# A nanobody against a thioredoxin family protein

## The starting design and how it sat

The target was a thioredoxin family protein from the Bacteroidota/Chlorobiota group, possibly a single domain of it, and the binder was a nanobody. All structures and binding outcomes here were predicted by computer, not measured.

Target sequence: MKNVAILGSGCSKCKVLEQRLQDLKAAHALDISVVKVTDLEQIISHGVMMTPGLVIDGQLKSVGTVPKDSQLLEWLKE

Starting nanobody: DVQLQASGGGSVQAGGSLRLSCVASQNVSIFSFLGWYRQVPGSQRERVALIEDDITTYAGSVEGRFTISRDNAKNSIYLQMNNLKPEDSAVYYCRAIGGGDYWGQGTQVTVSS

Co-folded model of the target and the binder:
């Protein structure tokens, strides 16, 4: 099981990223857990100065964007 | 590289209102977080209000009395403070986070009973 964290809570791209991950989880039967990190100081502590931040198994994968589905699947199937 | 200039502080009686302004040297639409903080001498800064995109949150002690907003055309963020109380007296700082973590120099608010 991979642990996926979305850093940010209220931004438009944050909502899109969350929905995209839930959709991919369902469509591909991925064994992932998706949680949101909403505390500002925790977000900054990951080096994220632009939301959303995407962390997979403790590693920061992207900031400030919603990655394409192909990129997300590549990271999630590693 | 980013400059934030806070203004609008002053002295008011309890129950009064003030509107704080913070002007950024760059477009405020580029920041993921915009906020207001306050500090009483000898204490840590406390977060008063925060905007993340179009979501606002407030400290419990000010909820219902303070409103944070932004005006992208004027590169500004605001804090409307209503029904002020003596415990609201502090130096107020604006903060912006986007590619970096930036602070204004502060504006004093003093509420007398």
């Amino acid at each position: 099981m991979k642990n996926v964290a979305i850093l940010g809570s209220g931004c438009s791209k944050c909502k899109v990223l969350e929905q995209r991950l839930q959709d991919l989880k369902a469509a591909h039967a991925l064994d992932i857990s998706v949680v949101k990190v909403t505390d500002l100081e925790q977000i900054i502590s990951h080096g994220v100065m632009m939301t959303p931040g995407l962390v997979i198994d403790g590693q920061l994968k992207s900031v400030g964007t919603v990655p394409k589905d192909s990129q997300l699947l590549e990271w999630l199937k590693e | 590289d980013v400059q934030l200039q806070a203004s609008g502080g002053g002295s008011v009686q309890a129950g009064g209102s003030l509107r704080l302004s913070c002007v950024a040297s760059q477009n405020v639409s580029i920041f993921s977080f915009l906020g207001w903080y306050r500090q009483v001498p000898g204490s840590q800064r406390e977060r008063v209000a925060l905007i993340e995109d179009d979501i606002t949150t407030y400290a419990g002690s000010v909820e219902g009395r303070f409103t944070i907003s932004r005006d992208n055309a004027k590169n500004s963020i605001y804090l409307q403070m209503n029904n002020l109380k003596p415990e609201d007296s502090a130096v107020y700082y604006c903060r912006a986070i986007g590619g970096g973590d930036y602070w204004g120099q502060g504006t004093q608010v003093t509420v007398s009973s």

Residues are numbered sequentially along each chain, not by an antibody scheme.

In CDR1, the binder's Ser32 lay against target Met50 and hydrogen-bonded to the Thr51 backbone, while Phe33 rested on Leu40 and Thr51. In CDR2, Leu50 met target Leu40, and Glu52, Asp53 and Ile55 lined the target loop from Gly8 to Ser12. In CDR3, Arg95 formed a salt bridge with target Glu41, Ile97 sat against Leu40, Ile44 and Met49, and Gly99 made a backbone hydrogen bond with Met49.

Every swap below was made in the running best, initially this starting design.

## The Gly8 loop and the Leu40 helix

The first design, E52H in CDR2, scored below the start. Glu52 had lain along target Gly8, Ser9 and Gly10, hydrogen-bonding to Ser9 and the loop's backbone. The variant had no reliable pose, so I could only infer that histidine did not replace those bonds with the rest of CDR2 unchanged.

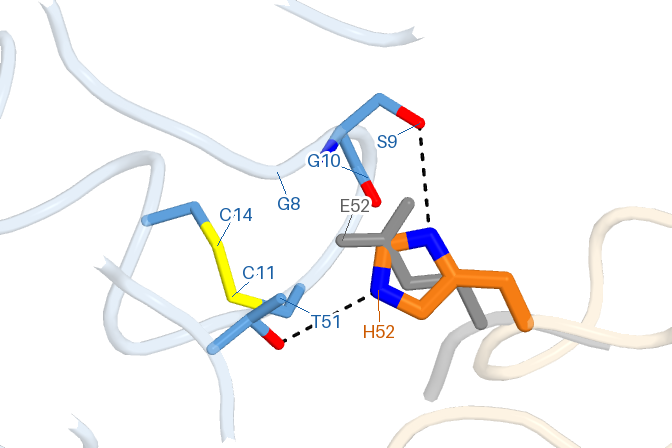
E52H beside target Gly8 to Cys11 and Thr51, with the old side chain gray, the new one orange and target residues blue. Only one of the repeated predictions is pictured each time, with dashes for its possible hydrogen bonds; the text follows the consensus of the predictions, so the two can differ.

With D101L in CDR3, the modelled interaction got weaker. Asp101 had only grazed target Ile44. Leucine might seem a natural partner for isoleucine, but the model could not place this variant with confidence, and so marginal a contact did not explain the loss.

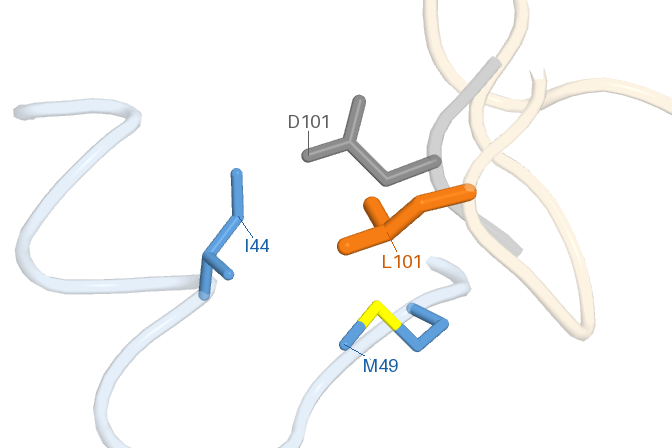
D101L near target Ile44 and Met49.

R95P and D101S together underperformed in silico, leaving the pose uncertain. Proline could not keep Arg95's salt bridge to target Glu41 and may have distorted the base of CDR3. Serine replaced the aspartate at the edge of Ile44, and the two effects could not be separated.

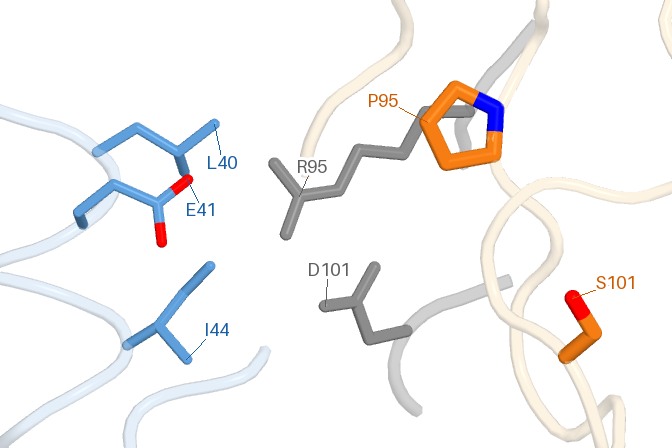
R95P and D101S laid onto the earlier pose, near target Leu40, Glu41 and Ile44.

## The Met50–Thr51 segment and the adjoining loop

Pairing S32A with I55S gave a design that scored below the running best. Alanine lacked the hydroxyl with which Ser32 could bond to target Thr51, and serine offered less surface than Ile55 had laid against Gly10. Either might have mattered, and no dependable pose emerged.

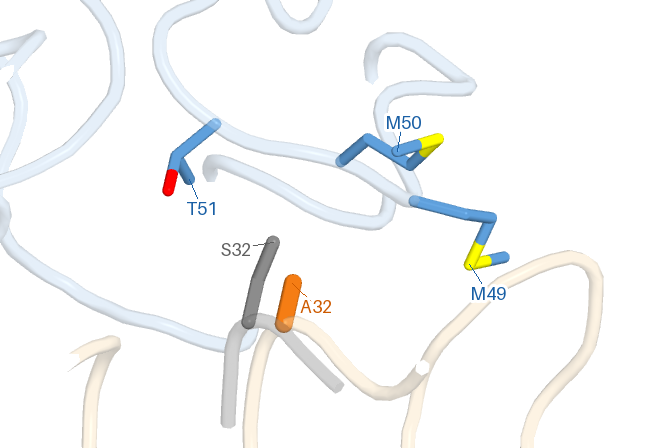
S32A beside target Met49, Met50 and Thr51.

S32R on its own weakened the modelled interaction. Serine had fitted close against target Met50 and the Thr51 backbone, where a long, charged arginine may have found too little room. Its own placement remained unresolved.

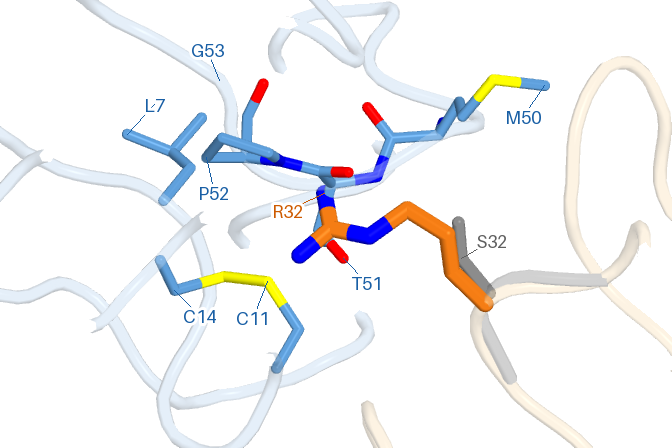
S32R laid onto the earlier pose, among target Cys11, Cys14, Met50, Thr51 and Pro52.

E52H combined with D53G outperformed the start in silico and became the running best. His52 kept glutamate's hydrogen bonds to the target's Ser9 and Gly10 backbone, and packed against Ser9, Gly10, Cys11 and Thr51. Gly53 gave up aspartate's bonds to Ser12 and only brushed Gly10 and Cys11.

Elsewhere on the binder, Ser32 gained packing on Thr51, and Asp54 gained a backbone hydrogen bond with target Gly10 and a salt bridge with Lys15. Since E52H alone had lost ground, the flexible glycine probably let CDR2 settle differently around the histidine. D53G was never tested alone.

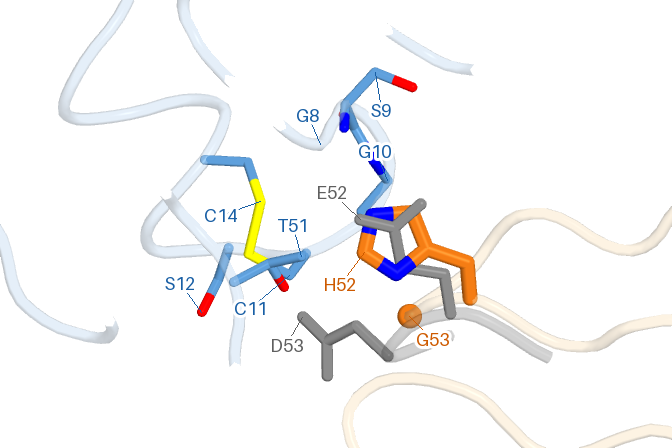
E52H and D53G along target Gly8 to Ser12, with Cys14 and Thr51.

The design with L50F and D54S scored below this new running best and had no trustworthy pose. Phenylalanine added bulk where Leu50 had met target Leu40, while serine removed the charge that paired Asp54 with Lys15. Both were plausible causes.

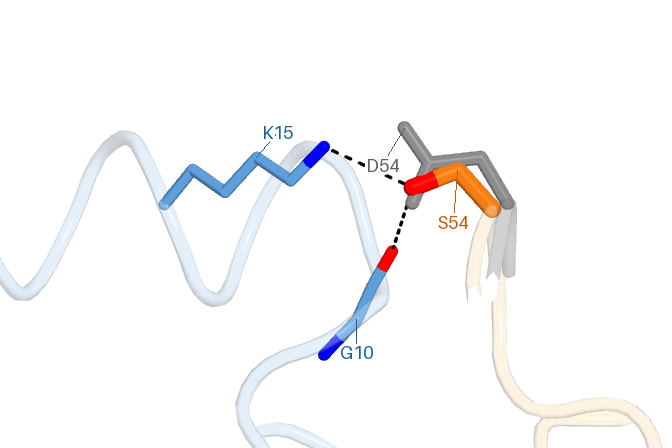
D54S near target Gly10 and Lys15.

## Around target Met49 and Thr51

G99V made the modelled interaction much weaker. The binder's Gly99 had bonded backbone to backbone with target Met49. Branched valine restricts backbone angles and needs more space, which may have prevented that approach, though no firm pose was available to check.

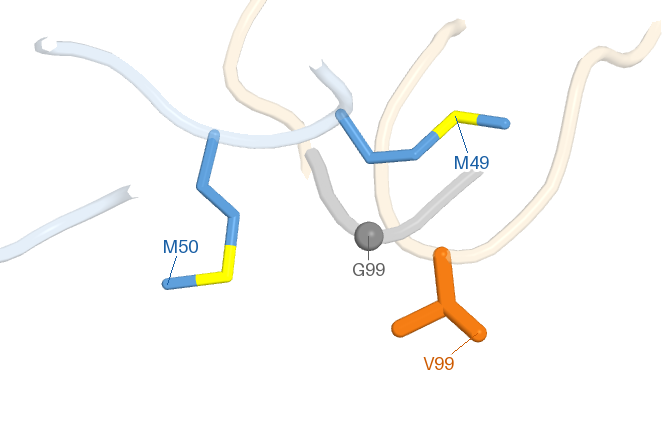
G99V beside target Met49 and Met50.

Next door, G98W underperformed in silico. In the running best, Gly98 also shared a backbone hydrogen bond with target Met49. The variant could not be positioned reliably, and a large indole ring may have been hard to fit where the main chains met.

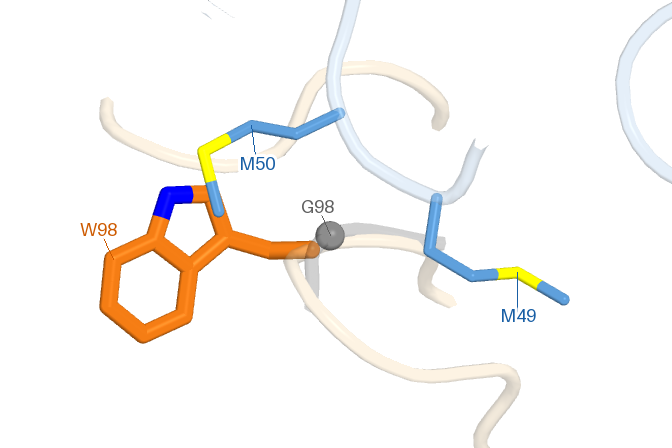
G98W beside target Met49 and Met50.

S32A, now by itself, scored below the running best. Ser32 had packed against target Thr51 and hydrogen-bonded to both its backbone and side chain. Alanine's pose was uncertain, but as it is similarly small, the missing hydroxyl was the likely cause.

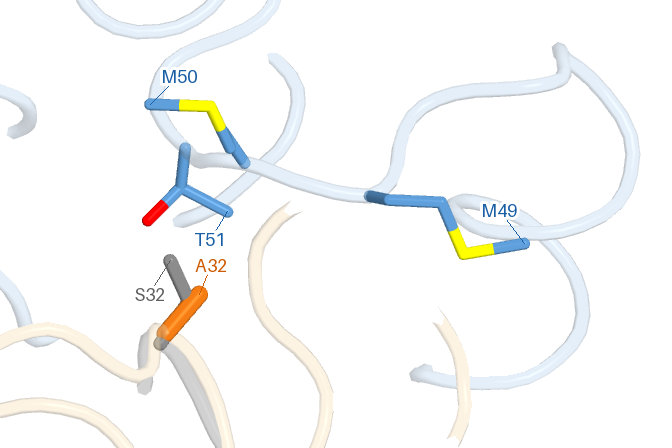
S32A next to target Met49, Met50 and Thr51.

With G100P, the design fell far below the running best in silico and lacked a convincing pose. Gly100 had scarcely reached target Met49, so direct contact explained little. Rigid proline may instead have bent the neighboring CDR3 backbone away from the target.

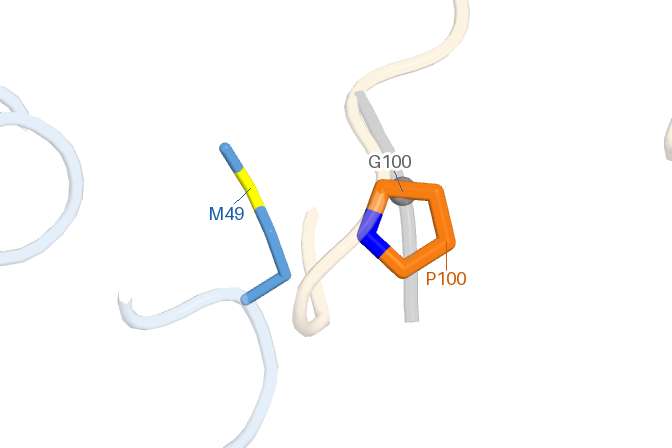
G100P laid onto the earlier pose, near target Met49.

## CDR2 along target Ser9, Gly10 and Lys15

The modelled interaction weakened sharply with H52V. His52 had hydrogen-bonded to the backbone of target Ser9 and Gly10 while reaching Cys11 and Thr51. Valine is shorter and has no polar side-chain atoms, so it probably could do neither job. Its placement was unresolved.

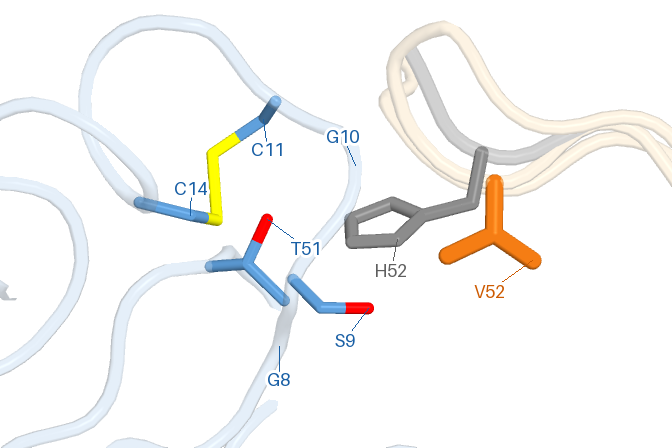
H52V laid onto the earlier pose, beside target Gly8 to Cys11 and Thr51.

D54K with D101Q scored far below the running best, again without a reliable pose. Lysine put a positive charge where Asp54 had paired with target Lys15, making repulsion a reasonable suspect. However, glutamine also replaced Asp101 at the fringe of Ile44 and Met49, so the blame could not be assigned.

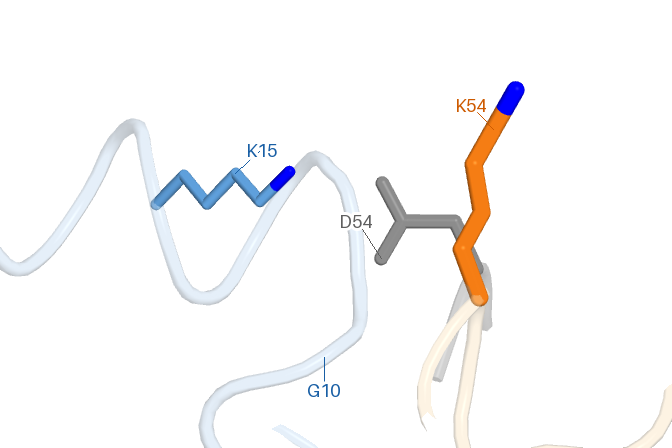
D54K near target Gly10 and Lys15.

I55D outperformed the running best in silico by a wide margin and was carried forward. Asp55 lay against target Gly10 just as isoleucine had, and the binder's Ile97 lost its packing on Ile44, so the contacts did not explain the gain. A negative charge may have suited a loop followed closely by the target's Lys13 and Lys15.

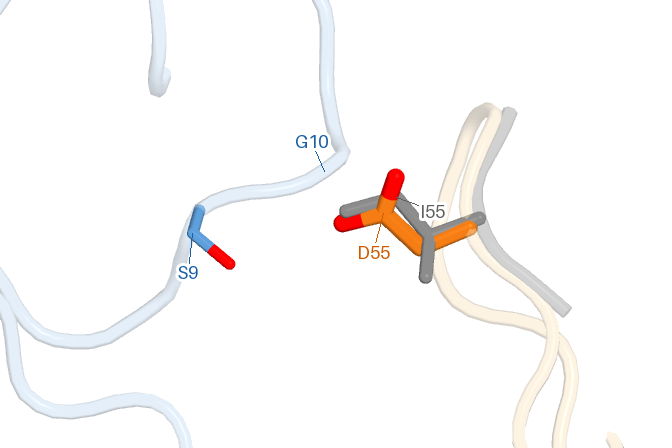
I55D beside target Ser9 and Gly10.

## CDR1 between target Leu40 and Thr51

The design carrying S32D scored below the running best. Asp32 still touched target Met50 and hydrogen-bonded to Thr51, but lost serine's bond to the Thr51 backbone and its packing on that residue. Taken with alanine and arginine, this suggested that the site favored a small, neutral hydroxyl.

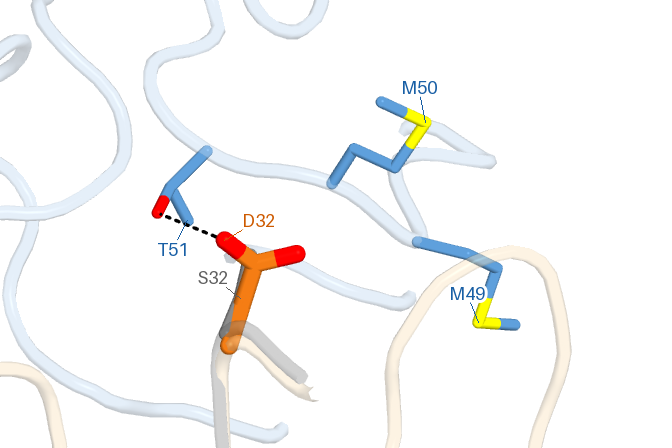
S32D beside target Met49, Met50 and Thr51.

F33W strengthened the modelled interaction and joined the running best. Phe33 had rested on target Leu40 and Thr51; tryptophan kept both and extended to Ile43 and Met49. The larger ring probably filled this mostly hydrophobic patch more completely, outweighing the loss of the binder's Asp55 packing on Gly10.

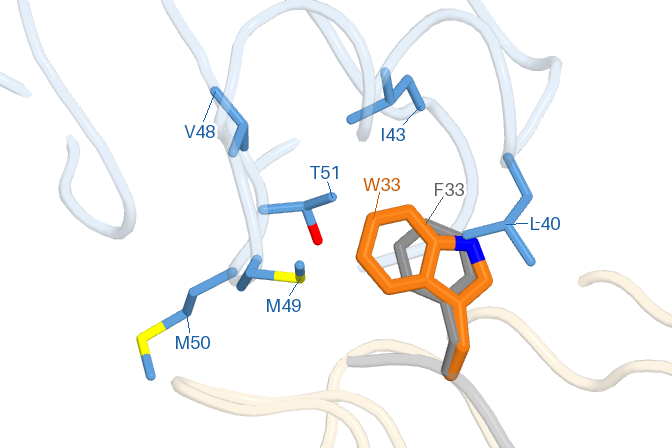
F33W among target Leu40, Ile43, Met49 and Thr51.

## The CDR2 and CDR3 flanks

D55N underperformed in silico. Asp55 by now hydrogen-bonded to target Ser9, and asparagine kept that bond, although the binder's His52 lost its packing on Gly10. With aspartate ahead of both isoleucine and its own neutral counterpart, the charge itself seemed useful.

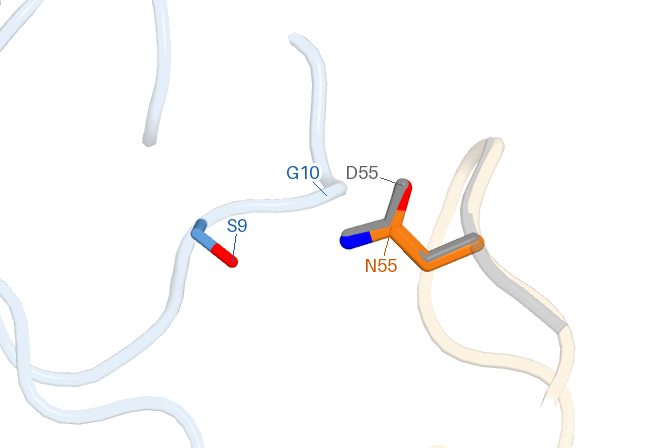
D55N beside target Ser9 and Gly10.

Under L50I and D54V, the modelled interaction became much weaker. Ile50 only skimmed target Leu40, which leucine had packed against. Val54 kept the backbone bond with Gly10 but lost the Lys15 salt bridge. The binder's Asp55 also lost its bond to Ser9, while Trp33 gained packing on Ile44. Either swap could have driven the decline.

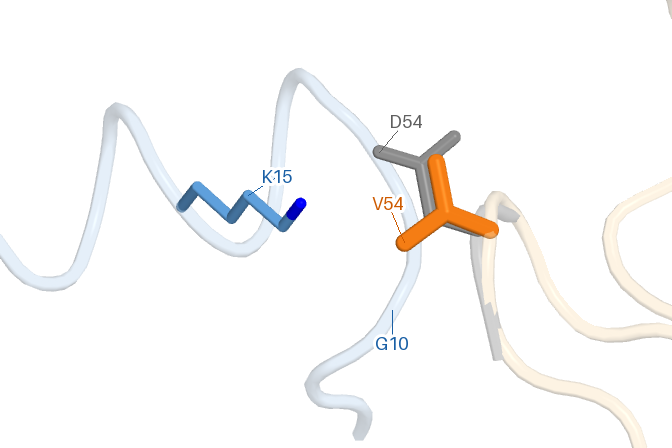
D54V near target Gly10 and Lys15.

I97W together with G99Y scored far below the running best. Ile97 had fitted against target Leu40 and Met49, and Gly99 had bonded to the Met49 backbone. The aromatic rings may have crowded this stretch, but the pose was uncertain and neither swap was tested alone.

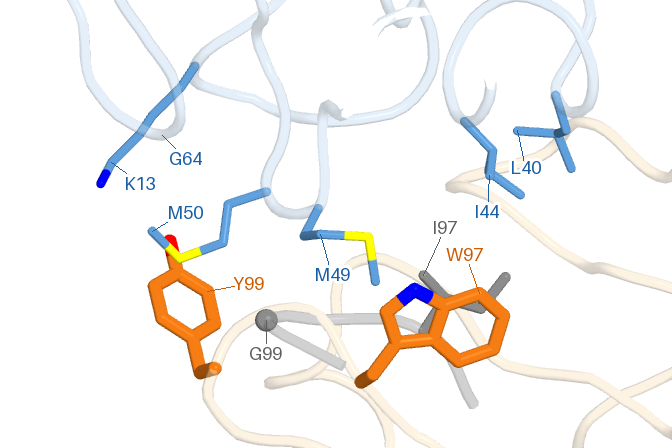
I97W and G99Y near target Leu40, Ile44, Met49 and Met50.

## The complex as a whole

The best design overall carried F33W, E52H, D53G and I55D. It scored far above the start in silico, and its interface was predicted with confidence.

Final nanobody: DVQLQASGGGSVQAGGSLRLSCVASQNVSIFSWLGWYRQVPGSQRERVALIHGDDTTYAGSVEGRFTISRDNAKNSIYLQMNNLKPEDSAVYYCRAIGGGDYWGQGTQVTVSS

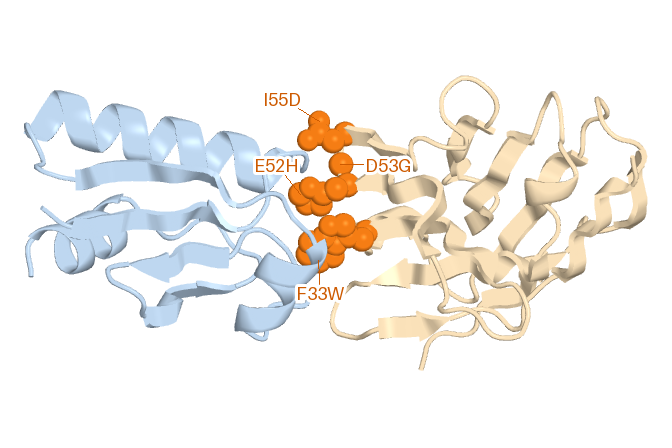
The final complex, with the target pale blue, the binder pale orange and side chains that differ from the start as orange spheres.

## What this target wants from a binder

Along the target's Gly8–Gly10 loop, the predictions favored a polar CDR2. That meant histidine at binder position 52, bonding to Gly10 and Thr51, but only when accompanied by glycine at 53. They also favored aspartate at 55, beside Ser9, and keeping Asp54 opposite Lys15, although position 54 was only ever changed alongside another swap.

On the hydrophobic patch around target Leu40, Ile43 and Met49, the model preferred a broad tryptophan at binder position 33, with Leu50 and Ile97 retained. Beside it, target Thr51 was best served by the small hydroxyl of Ser32.

The predictions argued against adding bulk or rigidity to the binder's Gly98–Gly100, which ran close to target Met49. They also disfavored valine at 52, removing the negative charge at 54, 55 or 101, and replacing Ser32 with a nonpolar or charged side chain.